# Reading a minibinder's interface with an ACT domain-containing protein

The starting design is a 65-residue minibinder that lays four strands and a loop against a largely strand-built surface of its target, an ACT domain-containing protein.

Target sequence: MEVRQISVFLENKIGRLAEITQVLGDKGINIRALAIADTTEFGILRMIVDKPEKAYEALEEKGFTVSQTEVIAVEVADKPGGLAGVMAILGKADINVEYLYAFVAPKGSNALVVLKIEKLKDAVGLLQAQEVKILSSKDIGRL

Starting design: GPNEQLVSVYVVQTADGRNYVVRILRDLRTGDLFPVVIDMEDDDVIYNPDDIPQEVKDEIDRFLQ

This is the structural model for those sequences.
């Protein structure tokens, strides 16, 4: 139920995003969600892609500083309160969310929410028991 | 800074799966190498050496030998 997030450490952000997207495009890899944590000293690009192993290898081969992290991806209604329901479930169980980011498809029916969570196995069990849709790696590939 | 040269940047993953970036810098005034460690899940530089996981410290020590 976990999916693999690809993270890229960026010392200089100018032109790097274009280069990363070109590398992934050349390998036929689709980005399903992304976020940039931007500081004054560096940036961290976080991505969910359809082919994470290929993405990792391609970016590493090009000399990017790349890491992989296990996260969960949930589908929520793209309307007021959709995300709040998920956060309330986790909060009542004292499950810490280290960070999250959301990505909305142009069709606007549902949002993909990526969550980096402590106690990941407990979180998955709890969310499934509450009928929250957790996307598998296969589901990410079909988007 | 103008007195520092980036020598190497790499990732150390600890046994619990957490990722750290290690930047090895050269102090151009002395020639000495020193590390700067970033927690990739907190987006922060770890300034207090006591907060750097031992696995990461051990890897840095191996790199600097």
């Amino acid at each position: 139920m976990e999916v693999r997030q690809i993270s890229v450490f960026l010392e200089n952000k100018i032109g790097r995003l274009a280069e990363i997207t070109q590398v992934l495009g050349d390998k036929g890899i689709n980005i399903r969600a992304l976020a940039i944590a931007d500081t004054t000293e560096f940036g961290i690009l976080r991505m969910i892609v359809d082919k994470p192993e290929k993405a990792y290898e391609a970016l590493e081969e090009k000399g990017f500083t790349v890491s992989q992290t296990e996260v969960i991806a949930v589908e929520v209604a793209d309307k007021p309160g959709g995300l709040a329901g998920v956060m309330a479930i986790l909060g009542k169980a004292d499950i810490n969310v280290e960070y999250l980011y959301a990505f909305v498809a142009p069709k606007g029916s549902n949002a993909l929410v990526v969550l980096k969570i402590e106690k990941l196995k407990d979180a998955v069990g709890l969310l499934q028991a509450q009928e929250v849709k957790i996307l598998s790696s296969k589901d990410i590939g079909r988007l | 800074g103008p007195n520092e040269q980036l020598v190497s940047v790499y990732v150390v993953q600890t046994a619990d799966g957490r990722n750290y970036v290690v930047r090895i810098l050269r102090d151009l005034r002395t020639g000495d190498l020193f590390p700067v460690v970033i927690d990739m899940e907190d987006d922060d530089v770890i300034y207090n050496p006591d907060d750097i996981p031992q696995e990461v410290k051990d890897e840095i020590d191996r790199f600097l030998q």

The binder's Val9, Val21, Ile38 and Met40 gather around target Phe9, while Arg18, Arg23 and Asp43 form salt bridges with target Glu98, Glu11 and Arg46, respectively. All structures and binding effects here are model predictions, not experimental results.

Each design is made from, and compared with, the best one so far, called the template. Residues belong to the binder unless marked as the target's.

## 1. p.Ile38Trp and p.Glu41Ser

Ile38, in strand 3, rests on target Phe9 and Phe42. Loop residue Glu41 hydrogen-bonds to target Thr69 and Tyr99 and touches target Lys116. What follows from enlarging the first and shortening the second?

The design ranks lower. It cannot be placed reliably on the target, so crowding by tryptophan and lost reach with serine are only possibilities.

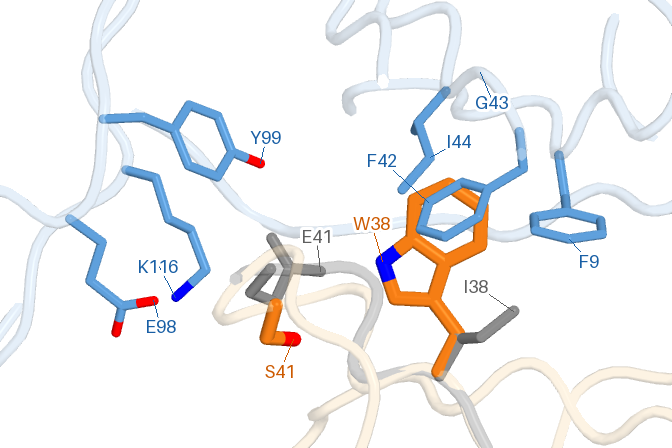
p.Ile38Trp and p.Glu41Ser laid onto the template's pose, with old side chains gray, new ones orange and target residues, including Phe9, Phe42 and Tyr99, blue. Each close-up shows one of several predicted models, with close polar atoms joined by dashes; only those that persist from model to model count as bonds in the text.

## 2. p.Val9Gln

Val9, in strand 1, lies against target Phe9 and Thr65. Does a longer, polar side chain suit this spot?

The modelled interface improves greatly, and this design becomes the template. Gln9 keeps both contacts and hydrogen-bonds to target Thr65, which Val21 now touches too. Glutamine probably serves both neighbors, offering its carbon stem to the ring and its amide to the threonine.

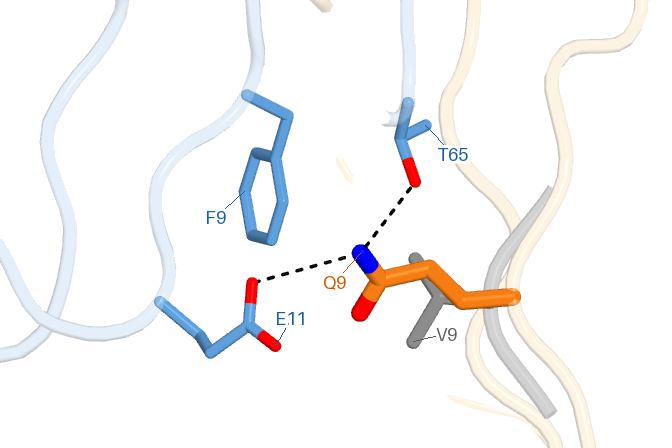
p.Val9Gln beside target Phe9, Glu11 and Thr65.

## 3. p.Leu6Gln and p.Asp43Phe

Leu6, in strand 1, only grazes target Glu11. Asp43, in strand 4, touches target Ala37 and pairs with target Arg46. How do an amide and an aromatic ring fare in their places?

The pair is expected to hurt badly. No dependable binding arrangement emerges. Phenylalanine may be too bulky here, but a cost from Gln6 cannot be excluded.

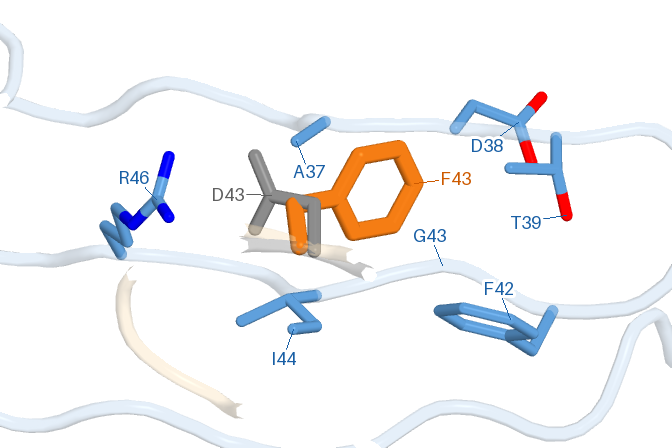
p.Asp43Phe with target Ala37, Phe42, Ile44 and Arg46.

## 4. p.Arg18Tyr and p.Val21Leu

In strand 2, Arg18 forms a salt bridge with target Glu98, and Val21 contacts target Phe9 and Thr65. What do tyrosine and leucine bring?

This design ranks far lower. Tyr18 touches and hydrogen-bonds to target Glu98 but offers no opposite charge. Leu21 keeps only target Phe9, and Met40's contacts shift away from that ring. Both the lost salt bridge and the altered packing may contribute.

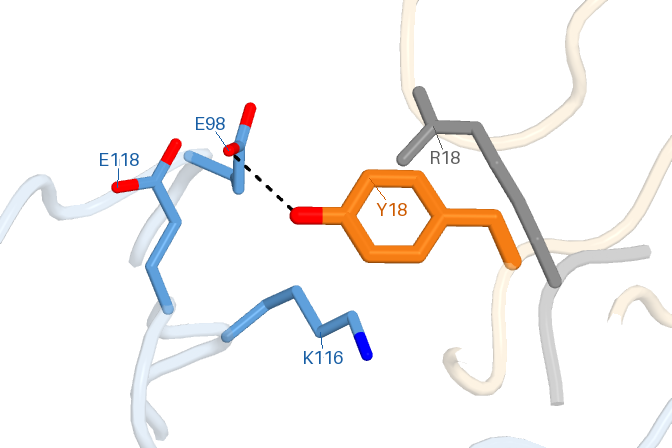
p.Arg18Tyr near target Glu98, Lys116 and Glu118.

## 5. p.Arg23Leu and p.Asp43Glu

In this template, Arg23 of strand 2 leans on target Phe9, while Asp43 meets target Ala37 and Arg46. What happens with a nonpolar residue at 23 and a longer acid at 43?

The modelled interface deteriorates. Leu23 still meets target Phe9, and Glu43 keeps the salt bridge while reaching target Ile44. Glu41 parts from target Lys116, but the contacts give no clear explanation.

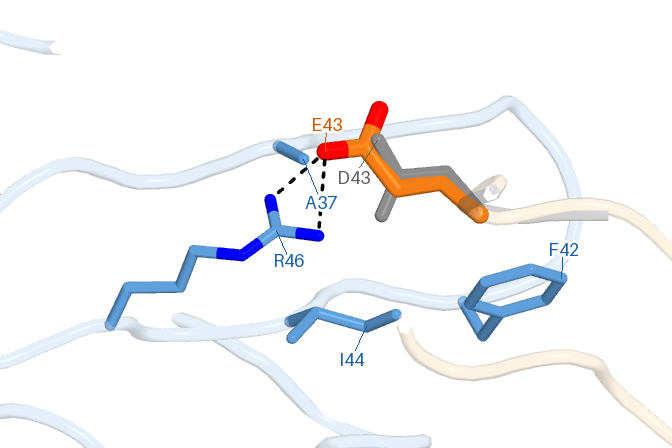
p.Asp43Glu among target Ala37, Phe42, Ile44 and Arg46.

## 6. p.Val45Thr

Val45, in strand 4, just brushes target Phe42. Does exchanging a methyl group for a hydroxyl matter?

The ranking is essentially unchanged, and the template stays. Thr45 only skims target Glu41 and Phe42, so a side chain of similar shape probably makes little difference at this edge.

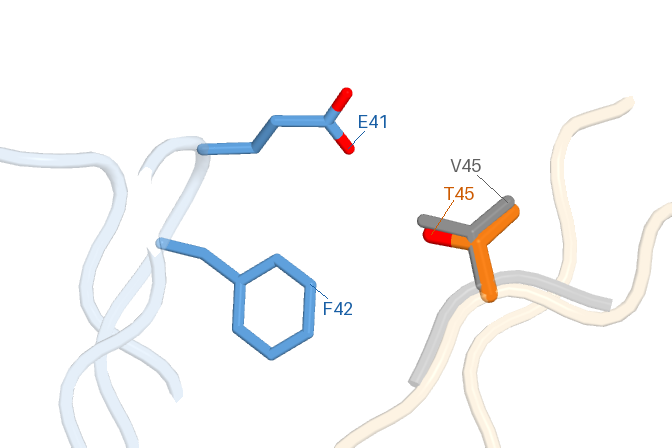
p.Val45Thr next to target Glu41 and Phe42.

## 7. p.Met40Ser

Loop residue Met40 spreads over target Ser7, Phe9 and Ile44, and its backbone hydrogen-bonds to target Arg46. How does a small polar residue compare?

It is expected to hurt greatly, and the binder's placement becomes uncertain. Serine could in principle make the same backbone bond, so the likely loss is methionine's long nonpolar side chain.

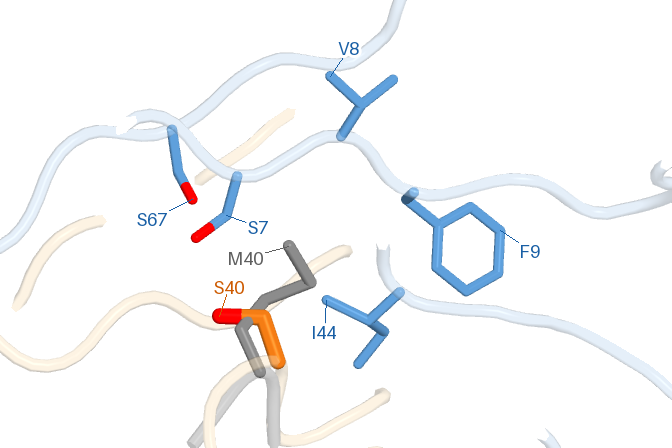
p.Met40Ser laid onto the template's pose, with target Ser7, Phe9, Ile44 and Ser67.

## 8. p.Val11Asn and p.Asn19Glu

Val11 in strand 1 and Asn19 in strand 2 both touch target Ser67, and Asn19 hydrogen-bonds to the backbone of target Gln68. What does added polarity do here?

The design ranks far lower, with no trustworthy pose to inspect. Burying a new amide and a charge may be costly, though neither change is tested alone.

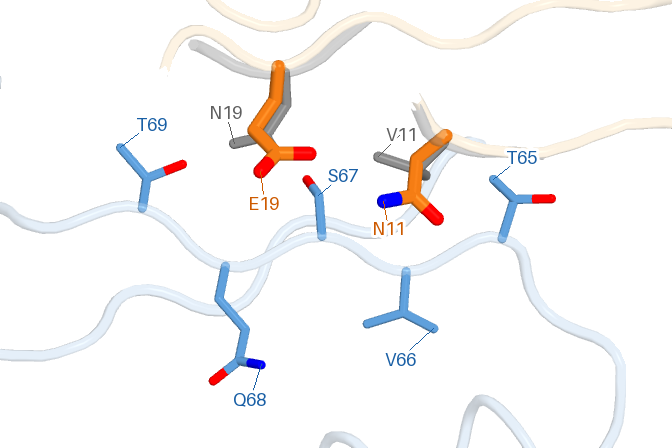
p.Val11Asn and p.Asn19Glu along target Thr65 to Thr69.

## 9. p.Arg18Lys and p.Asn19Ser

Arg18 pairs with target Glu98, and Asn19 engages target Ser67 and Gln68. What if one stays positive and the other polar, but both get smaller?

The result ranks lower. Lys18 preserves the salt bridge, whereas Ser19 hardly reaches the target and loses the backbone hydrogen bond. That loss is a plausible cause, although Gln9 and Glu41 also give up some packing.

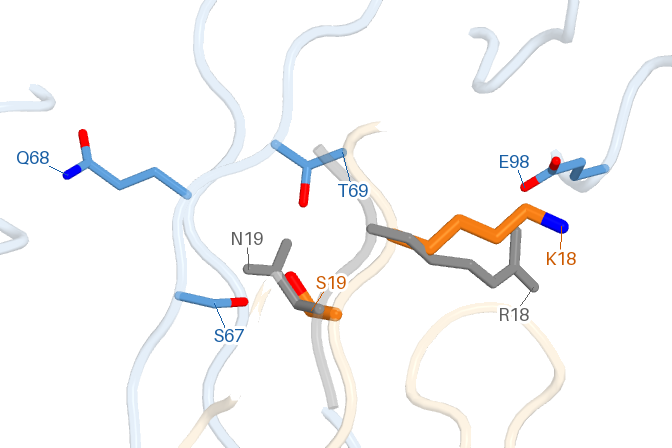
p.Arg18Lys and p.Asn19Ser with target Ser67, Gln68, Thr69 and Glu98.

## 10. p.Gln13Leu and p.Asp39Asn

Gln13, in strand 1, hydrogen-bonds to the backbone of target Gln68. Asp39, in strand 3, has only glancing contact with target Ile44. What comes of making the first nonpolar and the second neutral?

The modelled interface deteriorates sharply. Leu13 finds no lasting partner, Asn39 stays marginal, and Glu41 loses packing against target Tyr99 and Lys116. Leucine's inability to replace the hydrogen bond is a likely factor, though Asn39 may matter too.

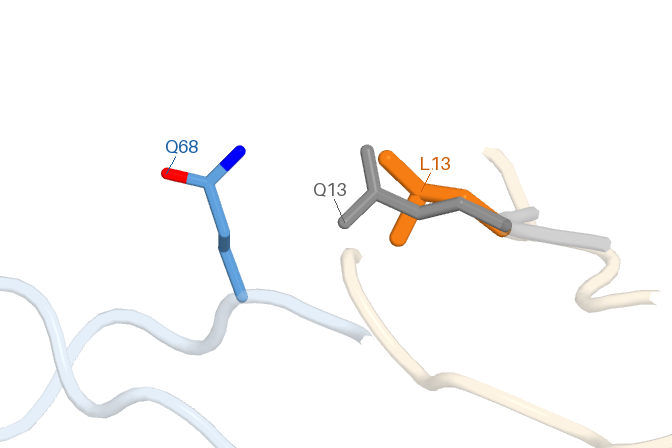
p.Gln13Leu beside target Gln68.

## 11. p.Asp42Ala and p.Asp43Val

Loop residue Asp42 has no stable target contact, while Asp43 touches target Ala37 and bridges to target Arg46. How does the binder fare without these acids?

It ranks higher, and both changes enter the template. Val43 trades the salt bridge for packing against target Ala37, Phe42 and Ile44, and Ala42 grazes target Glu98. The backbone bond to target Arg46 passes from Met40 to Glu41. Valine probably suits this nonpolar patch, and less negative charge near target Glu98 may also help.

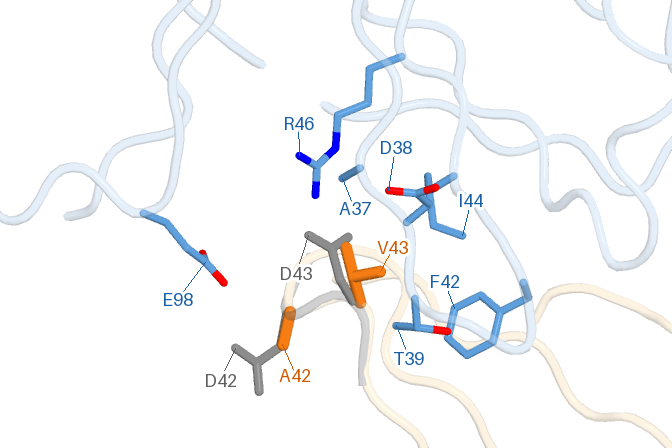
p.Asp42Ala and p.Asp43Val with target Ala37, Phe42, Ile44, Arg46 and Glu98.

## 12. p.Glu41Asp

The Glu41 side chain hydrogen-bonds to target Thr69 and Tyr99 and lies against target Tyr99 and Lys116. What is the effect of shortening it by one carbon?

The design ranks about level with the template, which is retained. Asp41 keeps only the backbone bond to target Arg46, suggesting that the longer side chain's contacts bring little net benefit.

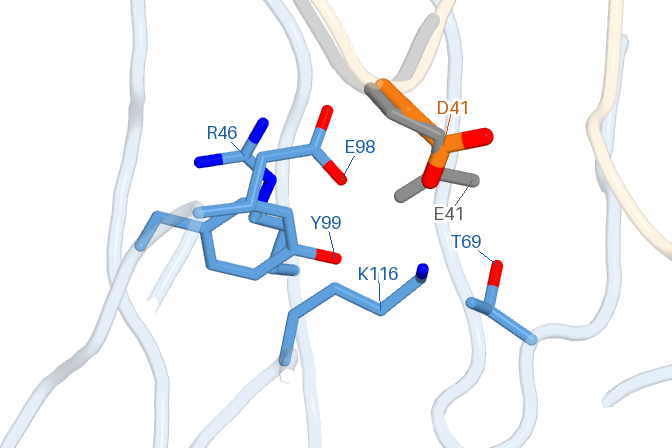
p.Glu41Asp among target Arg46, Thr69, Tyr99 and Lys116.

## 13. p.Gln9Leu and p.Met40Val

Gln9 touches target Phe9 and hydrogen-bonds to target Thr65, while Met40 now covers target Ser7, Ile44 and Ser67. Do branched nonpolar residues suit these sites?

Together they are expected to hurt. Leu9 keeps the packing without the hydrogen bond, Val40 reaches only target Ile44, and Val11 and Val21 lose contacts too. Either change could be responsible.

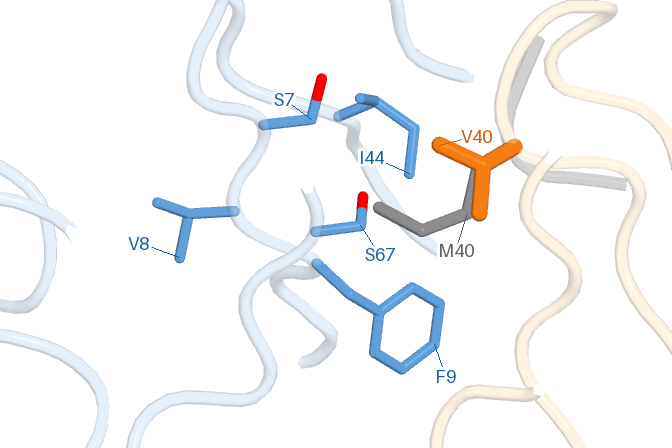
p.Met40Val near target Ser7, Phe9, Ile44 and Ser67.

## 14. p.Gln9Asn

Gln9 spans target Phe9 and Thr65. How does the same amide perform on a shorter stem?

This design ranks lower. Asn9 makes only faint contact with target Phe9, Glu11 and Thr65, and the hydrogen bond is gone. The amide apparently needs glutamine's reach.

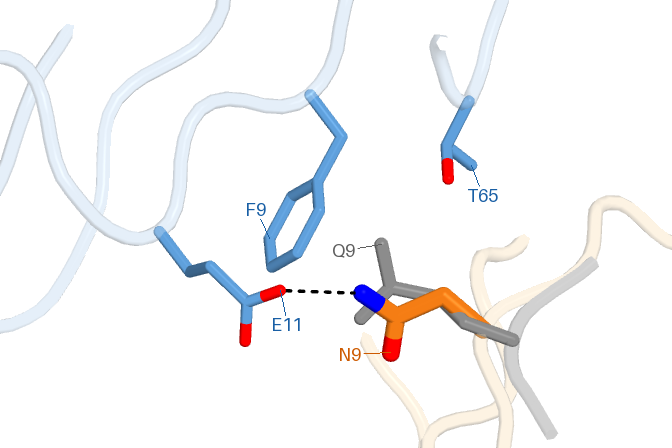
p.Gln9Asn beside target Phe9, Glu11 and Thr65.

## 15. p.Arg18Trp and p.Arg23Leu

Arg18 pairs with target Glu98 but sits near the like-charged target Lys116. Arg23 rests on target Phe9 and pairs with target Glu11. What if both become hydrophobic?

The modelled interface deteriorates. Trp18 lies against target Glu98 and Lys116, and Leu23 keeps target Phe9, but both salt bridges vanish. Packing seems not to make up for the charge pairing.

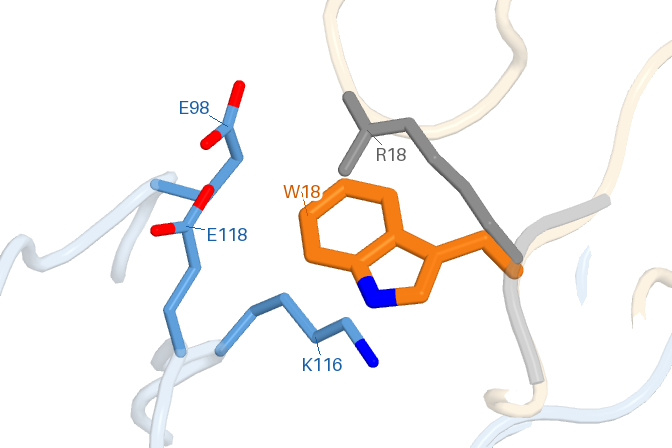
p.Arg18Trp near target Glu98, Lys116 and Glu118.

## 16. p.Tyr10Trp and p.Asp44Lys

Tyr10 in strand 1 scarcely meets target Thr65, and Asp44 in strand 4 just skims target Phe42. What do a larger ring and a reversed charge do?

They are expected to help, and both join the template. The new residues remain just as peripheral, and Glu41 loses its hydrogen bond to target Tyr99, so the contacts do not explain the gain. Effects on the binder's fold or overall charge are possible.

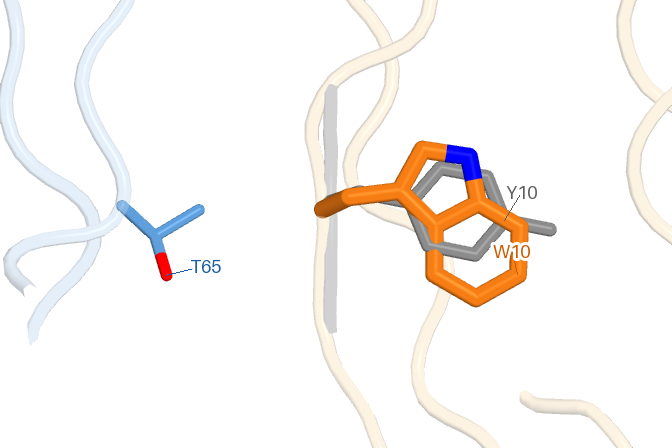
p.Tyr10Trp with target Thr65.

## 17. p.Gln9Tyr

Gln9 still rests on target Phe9 and hydrogen-bonds to target Thr65. How does an aromatic residue with a polar tip compare?

It ranks far lower. Tyr9 touches target Thr65 and bonds to the backbone of target Gly63, but gives up both of glutamine's interactions. The rigid ring probably carries its polar group beyond the useful position.

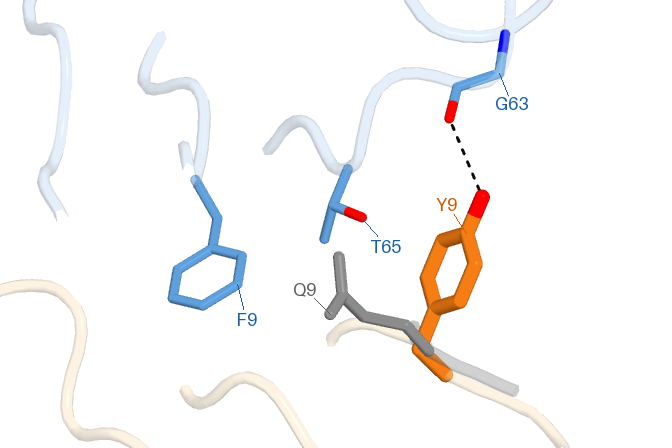
p.Gln9Tyr among target Phe9, Gly63 and Thr65.

## 18. p.Ile38Lys and p.Val43Trp

Ile38 contacts target Phe9 and Phe42, and Val43 sits on target Ala37, Phe42 and Ile44. What results from a charge at 38 and a large ring at 43?

The modelled interface deteriorates severely. Lys38 keeps both aromatic neighbors, while Trp43 adds target Asp38 and Thr39 and a hydrogen bond to the backbone of target Ala37. A charge against nonpolar rings, or strain from fitting tryptophan, may outweigh the wider contact.

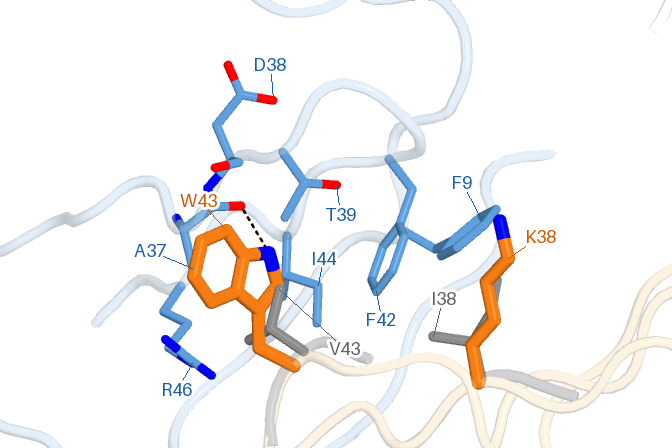
p.Ile38Lys and p.Val43Trp with target Phe9, Ala37, Phe42 and Ile44.

## What this target wants from a binder

Design 16 is the best overall. It carries p.Val9Gln, p.Tyr10Trp, p.Asp42Ala, p.Asp43Val and p.Asp44Lys, ranks far higher than the start, and has a confidently predicted interface.

Final design: GPNEQLVSQWVVQTADGRNYVVRILRDLRTGDLFPVVIDMEAVKVIYNPDDIPQEVKDEIDRFLQ

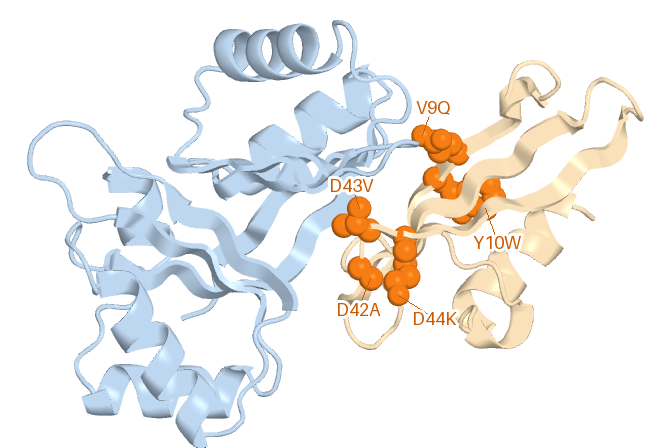
The whole final complex, with the target pale blue, the binder pale orange and side chains that differ from the start as orange spheres.

The predictions favor a nonpolar center: Val21 and Ile38 on target Phe9, a long Met40 across target Ser7, Ile44 and Ser67, and a compact Val43 on target Ala37, Phe42 and Ile44. Around it, they favor amides of suitable reach, with Gln9 bonding to target Thr65, and Gln13 and Asn19 to the backbone of target Gln68. Positive residues at 18 and 23 complement target Glu98 and Glu11.

The evidence is clearest for Gln9 and Met40, since the other preferences, including Trp10, Ala42 and Lys44, rest on paired changes. Position 41 accepts either acid, and 45 accepts valine or threonine. The predictions argue against shortening Met40, replacing Gln9 with a shorter or aromatic residue and, less certainly, putting large rings at 38 or 43, placing a charge at 38, or removing the surrounding amides and positive charges.